# Mutating a nanobody against TabA

The target is the bacterial toxin-antitoxin biofilm protein TabA.

Target sequence: MVIDTLDNAHRYECLHPRFKAAFDFLRNPSVNELPAGRTDLAGDALFALTQSYETRPIQEGKLEAHRRYIDIQFLVDGEEFVGYAPLTNQKVSAPHDDAKDIAFYEGEAWFTLLRKNMFAIFFPQDAHLPSRHTDKPSAVKKIVLKIAVSS

Starting nanobody, numbered sequentially along the chain: QVQLVESGGGLVQPGGSLRLSCAASGFTFSDFSMTWVRQAPGKGPEWIADISRSGRILRDDSTKGRFTISRDNAKNTLYLQMTSLKPEDTALYYCTAQDTEHLSSPNVKFYRGPGTQVTVSS

The two are predicted to dock like this:
């Protein structure tokens, strides 16, 4: 798991062949004006999901993980809490759904705050619990880069 | 089956006002974030405003107070109140819906209506 600001993203570009293209997309200020939807950068190998939503309470969420895609979750505007735990032997709450590329787990998580211009990288072994608040709902605009684990 | 149907467009003089509506069916409207987007001829889509499932404005638009997004969950309807219209506001206006339950899924649902034309001219 990585959490950092966009200005430091170059430090992580060696971690996957498509990360440079993903971060170059985020560096373009025009992404701030994208409506909710999908943008293809390299078909299913690399695409962006632009999202706009209100955060939900930590208590309502469950740890999630993906098998086919690495996530780069970038905050365009707003802030949210995100939970993290390494996948080990957590009880499965919902089994992996191949169509949605998601499974859910029970367990404790460490929470941190993501703010505007910050990103998190979640690999398949990184269970995460995004889009949370501790007190009251917050408005968030986020871009989720989906990078296929295998090219 | 999902439907989004916009209405309220038309021809209006500069300085005029219009109220656009987007009627939704085929999904639980109160679970979705809603967006107004416009597209002028020869230009890319322009993101106008977003509103959360509970009615919180998630993004205020580039028109800075000329356009106001709102929603009525009891009527499954999204609104855009437009005032002080200018010729550069001429575009196809459409609504979009985003499912907020599965935000990280590569198959997250996005729905779009066909749009309503707004033409601002003398």

Every structure and binding outcome here is a computed prediction, and none comes from measurement.

## 1. L58D and S104D

The mutant carrying L58D in CDR2 and S104D in CDR3 ranks far worse than the starting nanobody. Originally, Leu58 rests against TabA's Ser52, Tyr53 and Ala139, while Ser104 hydrogen-bonds to TabA's Glu64 and, through its backbone, Lys146. A carboxylate beside Glu64 could be repelled, but the mutant cannot be placed reliably and neither mutation can be singled out.

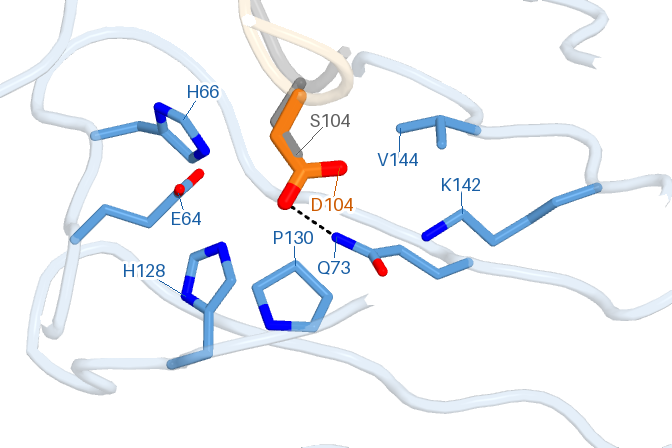
S104D near TabA's Glu64, His66 and Gln73, with the old side chain gray, the new one orange and target residues blue. These views use one predicted model apiece and draw its polar contacts as dashes; a bond that most other predictions lack is treated as absent in the text.

## 2. L58K and F110Y

Combining L58K with F110Y is predicted to be severely damaging, so the starting sequence remains the current lead. Phe110 normally lies over TabA's Ala36 and Gly37. With no trustworthy binding mode, the new contacts are unknown. Both mutants so far put a charge in place of Leu58, hinting that this site prefers a hydrophobic residue.

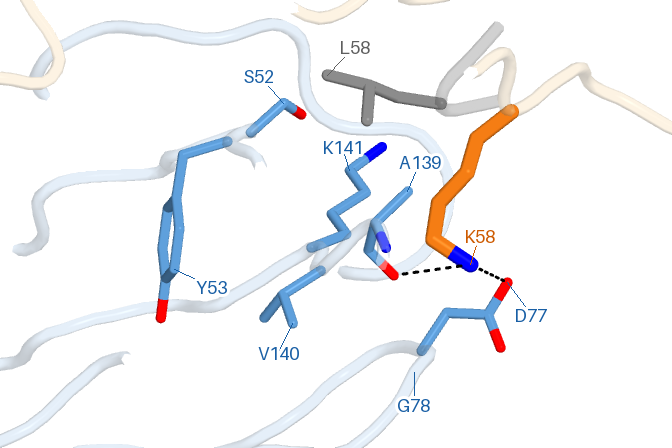
L58K beside TabA's Tyr53, Ala139 and Lys141.

## 3. V108I

With V108I, the modelled interface improves, and this mutant becomes the current lead. Isoleucine keeps valine's contact with TabA's Leu49, and its extra carbon probably fills that hydrophobic spot better. Elsewhere, binder Leu58 gains contact with target Glu54, and binder Pro106 with target Lys146.

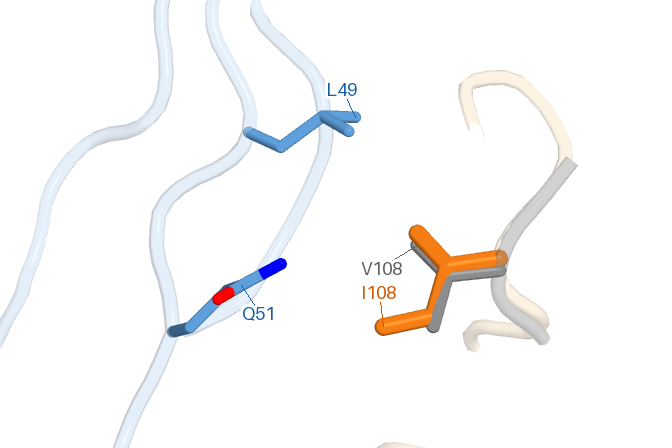
V108I beside TabA's Leu49 and Gln51.

## 4. L103Y and P106E

Under L103Y and P106E, the modelled interface deteriorates sharply. Leu103 sits against TabA's Gln51 and Tyr53, with a backbone hydrogen bond to Gln51, whereas tyrosine only grazes target Glu64. Pro106 nestles among TabA's Phe47, Tyr69, Lys100, Asp101 and Lys146. Glutamate forms a salt bridge with Lys146 but abandons the aromatics and lies near the negative Asp101. The lost packing plausibly outweighs the new charge pair.

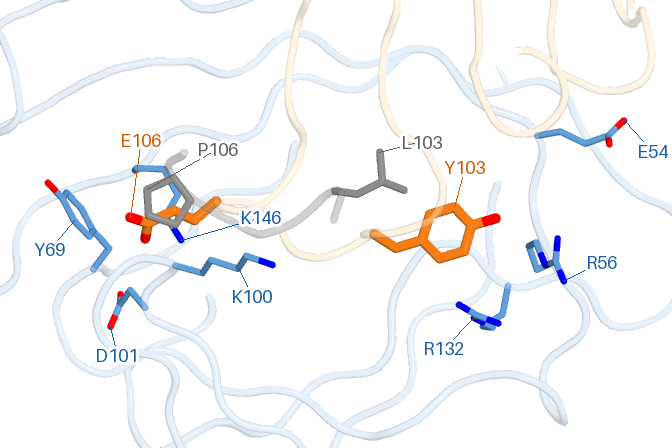
P106E and L103Y with TabA's Tyr69, Asp101, Arg132 and Lys146.

## 5. T100I

T100I ranks worse than the current lead. Threonine only brushes TabA's Ser52, Tyr53 and Arg56, and isoleucine stays just as peripheral, skimming the first two. Binder Leu58 also loses target Glu54, but these small changes do not clearly explain the result.

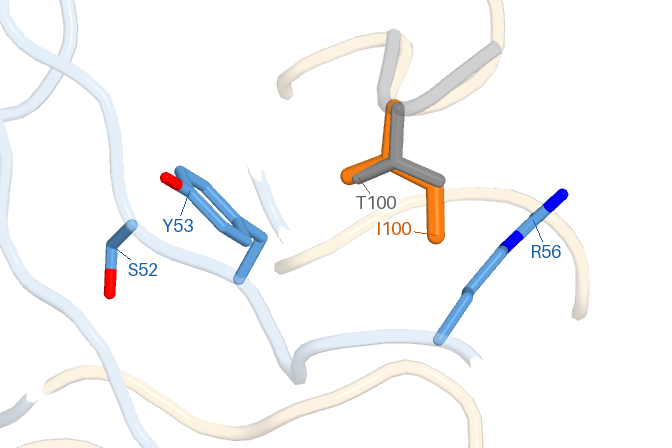
T100I near TabA's Ser52, Tyr53 and Arg56.

## 6. L103K

The mutation L103K is predicted to be damaging. Lysine retains the backbone hydrogen bond to TabA's Gln51 and the contact with Tyr53, and adds a hydrogen bond to target Ser131. However, it no longer packs against Gln51 and brings positive charge near target Arg132, which probably costs more than the new bond returns.

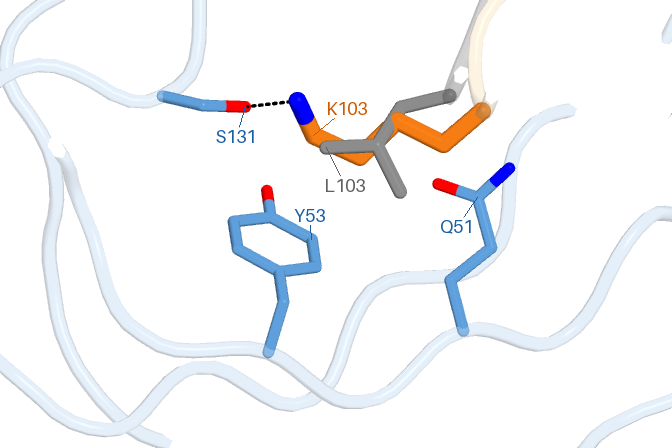
L103K among TabA's Gln51, Tyr53 and Ser131.

## 7. P106Q

P106Q is predicted to be tolerated, ranking about level with the current lead, and is not carried forward. Glutamine gives up TabA's Phe47 and Lys146 but keeps Tyr69, Lys100 and Asp101. The residue also hydrogen-bonds to the target backbone at Ala99 and Lys100, while binder Ser105 loses its bond there. Polar gains seem to balance the losses.

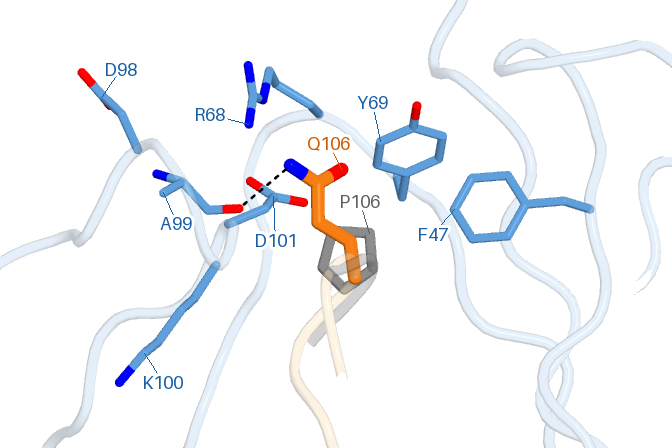
P106Q among TabA's Phe47, Tyr69, Ala99 and Lys100.

## 8. I57T and Q98N

Together, I57T and Q98N are predicted to be advantageous, and both enter the current lead. Asn98 preserves glutamine's contacts with TabA's Ala36, Gln51 and the Ser52 backbone, and adds a hydrogen bond to that serine's side chain, which binder Asp50 relinquishes. Thr57 lightly touches target Ala139, where isoleucine had no stable contact. The shorter amide may fit better, although its effect cannot be separated from that of I57T.

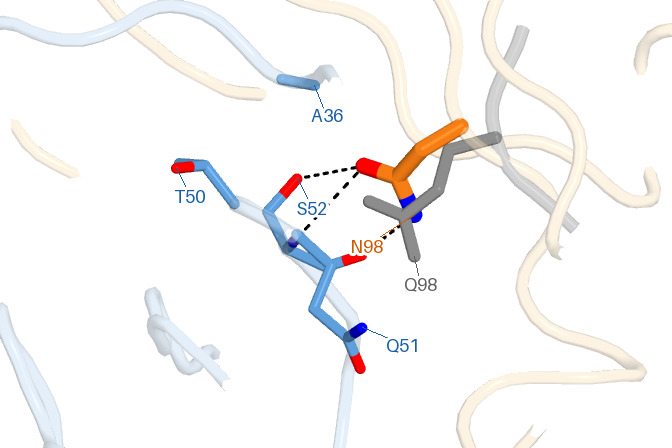
Q98N beside TabA's Ala36, Gln51 and Ser52.

## 9. R53W and N107D

The mutant with R53W and N107D ranks worse. Locally, both look attractive: Trp53 removes a positive charge near TabA's Arg56 and leans on Glu54, while Asp107 trades a hydrogen bond to the target's Ala99 backbone for a salt bridge with Lys100. Elsewhere, binder Glu101, Leu103 and Ser104 lose their polar links to target Arg56, Gln51 and Glu64, respectively. Whether those losses cause the decline is uncertain.

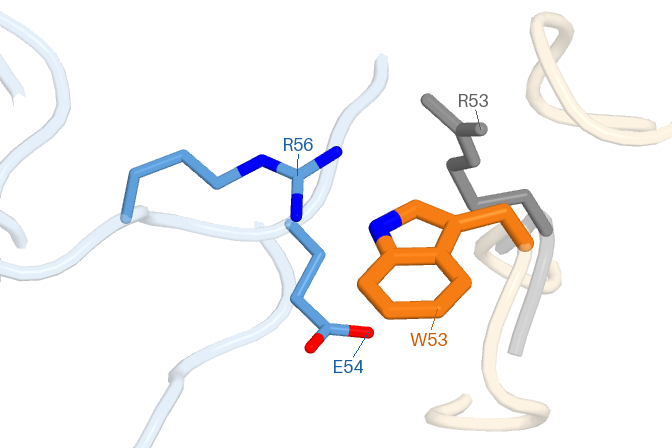
R53W beside TabA's Glu54 and Arg56.

## 10. D31K and R56Q

Introducing D31K and R56Q improves the modelled interface, and both are kept. Binder residue 56 shifts from TabA's Pro137 to Ala139, while residue 31 makes no lasting contact in either form. The backbone hydrogen bond to target Gln51 passes from binder Leu103 to Ser104. The polar links lost in the previous mutant disappear here too, so they appear dispensable. The contacts offer no clear cause for the gain.

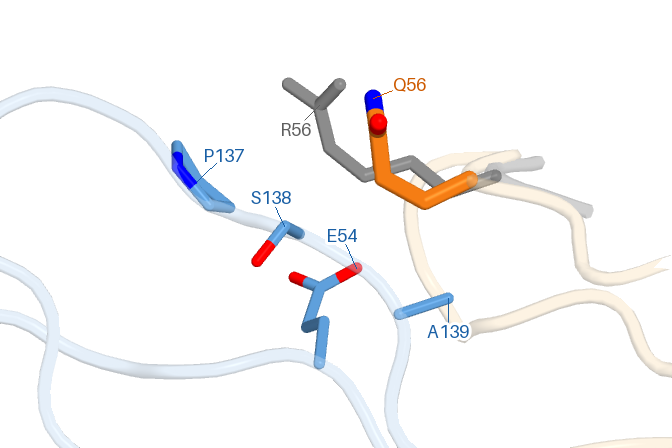
R56Q near TabA's Glu54, Pro137 and Ala139.

## 11. T96V and F110I

Pairing T96V with F110I is predicted to be highly damaging. In the current lead, Phe110 spans TabA's Ala36, Gly37, Arg38 and Leu49, but isoleucine reaches only the first two. Binder residue 96 is marginal before and after, and hydrogen bonds from binder Asn98 and Ser104 are lost. The missing ring is the likelier cause, though T96V may contribute.

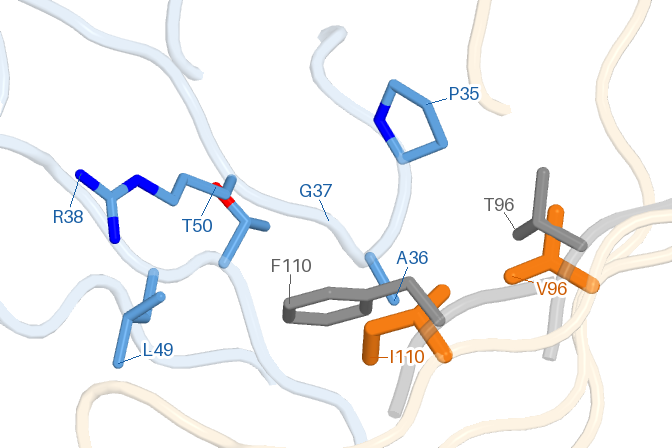
F110I and T96V with TabA's Ala36, Gly37, Arg38 and Leu49.

## 12. S104I

On its own, S104I ranks far worse. Ser104 hydrogen-bonds through its backbone to TabA's Gln51 and Lys146, offers its hydroxyl to Gln51 and touches target Val144. Isoleucine merely skims TabA's Glu64, His66 and Lys146. A bulky, branched side chain apparently cannot settle into this small polar site.

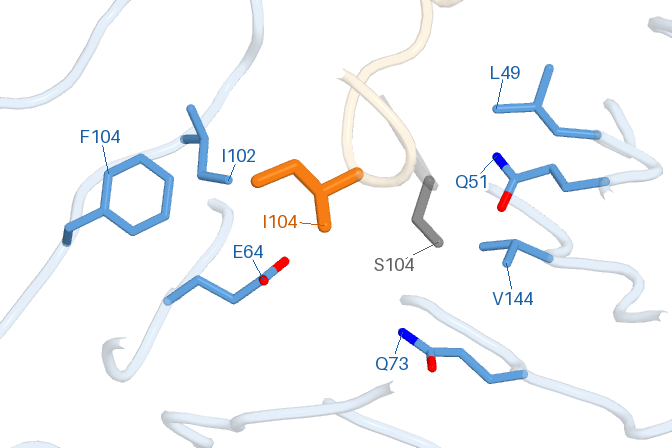
S104I among TabA's Gln51, Glu64 and Val144.

## 13. S54G and L58I

S54G with L58I leaves the ranking essentially unchanged, and neither is adopted. Gly54 loses the hydroxyl's hydrogen bond to TabA's Glu54 but keeps the backbone one. Ile58 holds leucine's contacts with target Asp77, Ala139 and Val140, dropping Lys141. This tolerance fits a site where hydrophobic character matters more than exact shape.

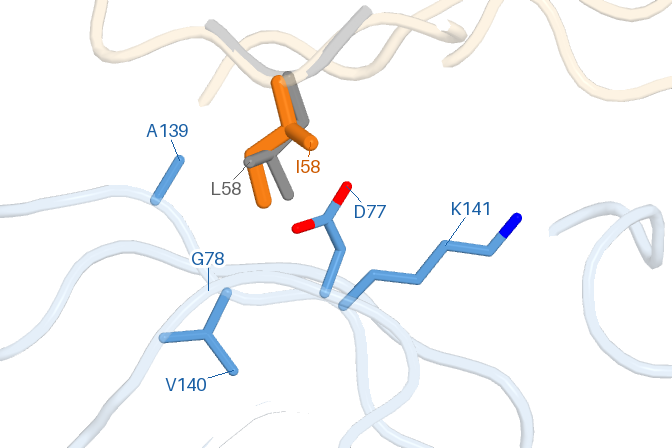
L58I against TabA's Asp77, Ala139 and Val140.

## 14. F110V

With F110V alone, the modelled interface deteriorates greatly. Valine retains only TabA's Ala36 from the patch the ring covered, and binder Ser33 and Trp47 lose hydrogen bonds to target Ser52 and Glu33, respectively. This isolates position 110 and suggests that its broad, flat side chain helps seat the whole nanobody.

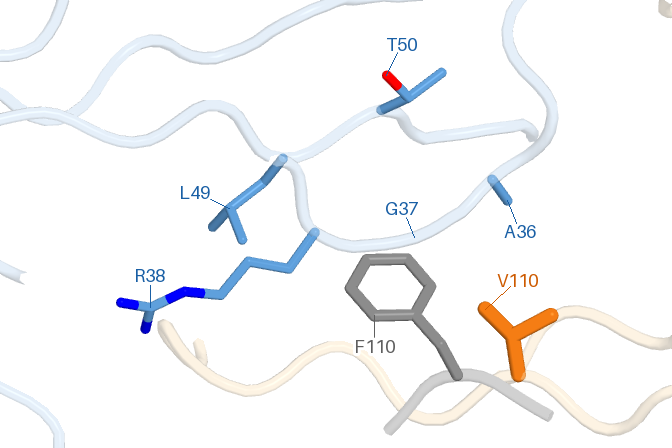
F110V near TabA's Ala36, Gly37, Arg38 and Leu49.

## 15. N98Q and F110Y

The reversion N98Q, combined with F110Y, ranks far worse. Gln98 still bonds to the backbone of TabA's Ser52 but loses the bond to its side chain. Tyr110 keeps target Ala36 and Gly37 and hydrogen-bonds to the Thr50 backbone, yet leaves Arg38 and Leu49. Accommodating the hydroxyl may displace the ring, but either mutation could be responsible.

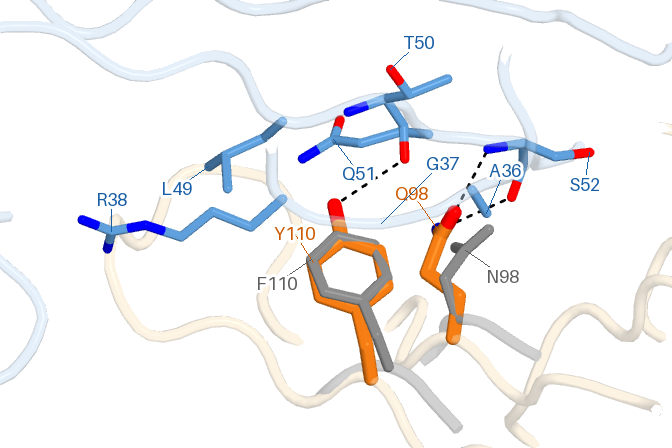
F110Y and N98Q with TabA's Ala36, Thr50 and Ser52.

## The final design and what TabA favors

The best design carries D31K, R56Q, I57T, Q98N and V108I. It ranks far better than the start, with a confidently predicted interface.

Final sequence: QVQLVESGGGLVQPGGSLRLSCAASGFTFSKFSMTWVRQAPGKGPEWIADISRSGQTLRDDSTKGRFTISRDNAKNTLYLQMTSLKPEDTALYYCTANDTEHLSSPNIKFYRGPGTQVTVSS

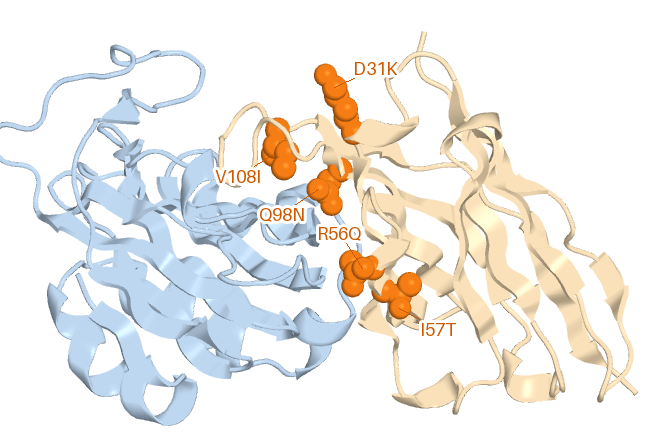
The final complex, with TabA pale blue, the nanobody pale orange and side chains that differ from the start as orange spheres.

The predictions favor an interface carried largely by CDR3. They prefer phenylalanine at binder position 110 across TabA's Ala36 to Arg38 and Leu49, isoleucine at 108 against Leu49, and leucine at 103 against target Gln51 and Tyr53. Small polar residues supply hydrogen bonds: Ser104 to target Gln51 and Lys146, and Asn98, favored together with Thr57, to target Ser52. Binder position 106 accepts proline or glutamine against target Tyr69, and in CDR2, position 58 accepts leucine or isoleucine near target Ala139.

On the binder, the models argue against smaller aliphatic residues at 110, isoleucine at 100 or 104, and lysine at 103. Charges at 58, 104 or 106 and tyrosine at 103 or 110 also look unfavorable, though they appear only in double mutants. Overall, a new hydrogen bond or salt bridge is seldom predicted to repay the loss of close packing.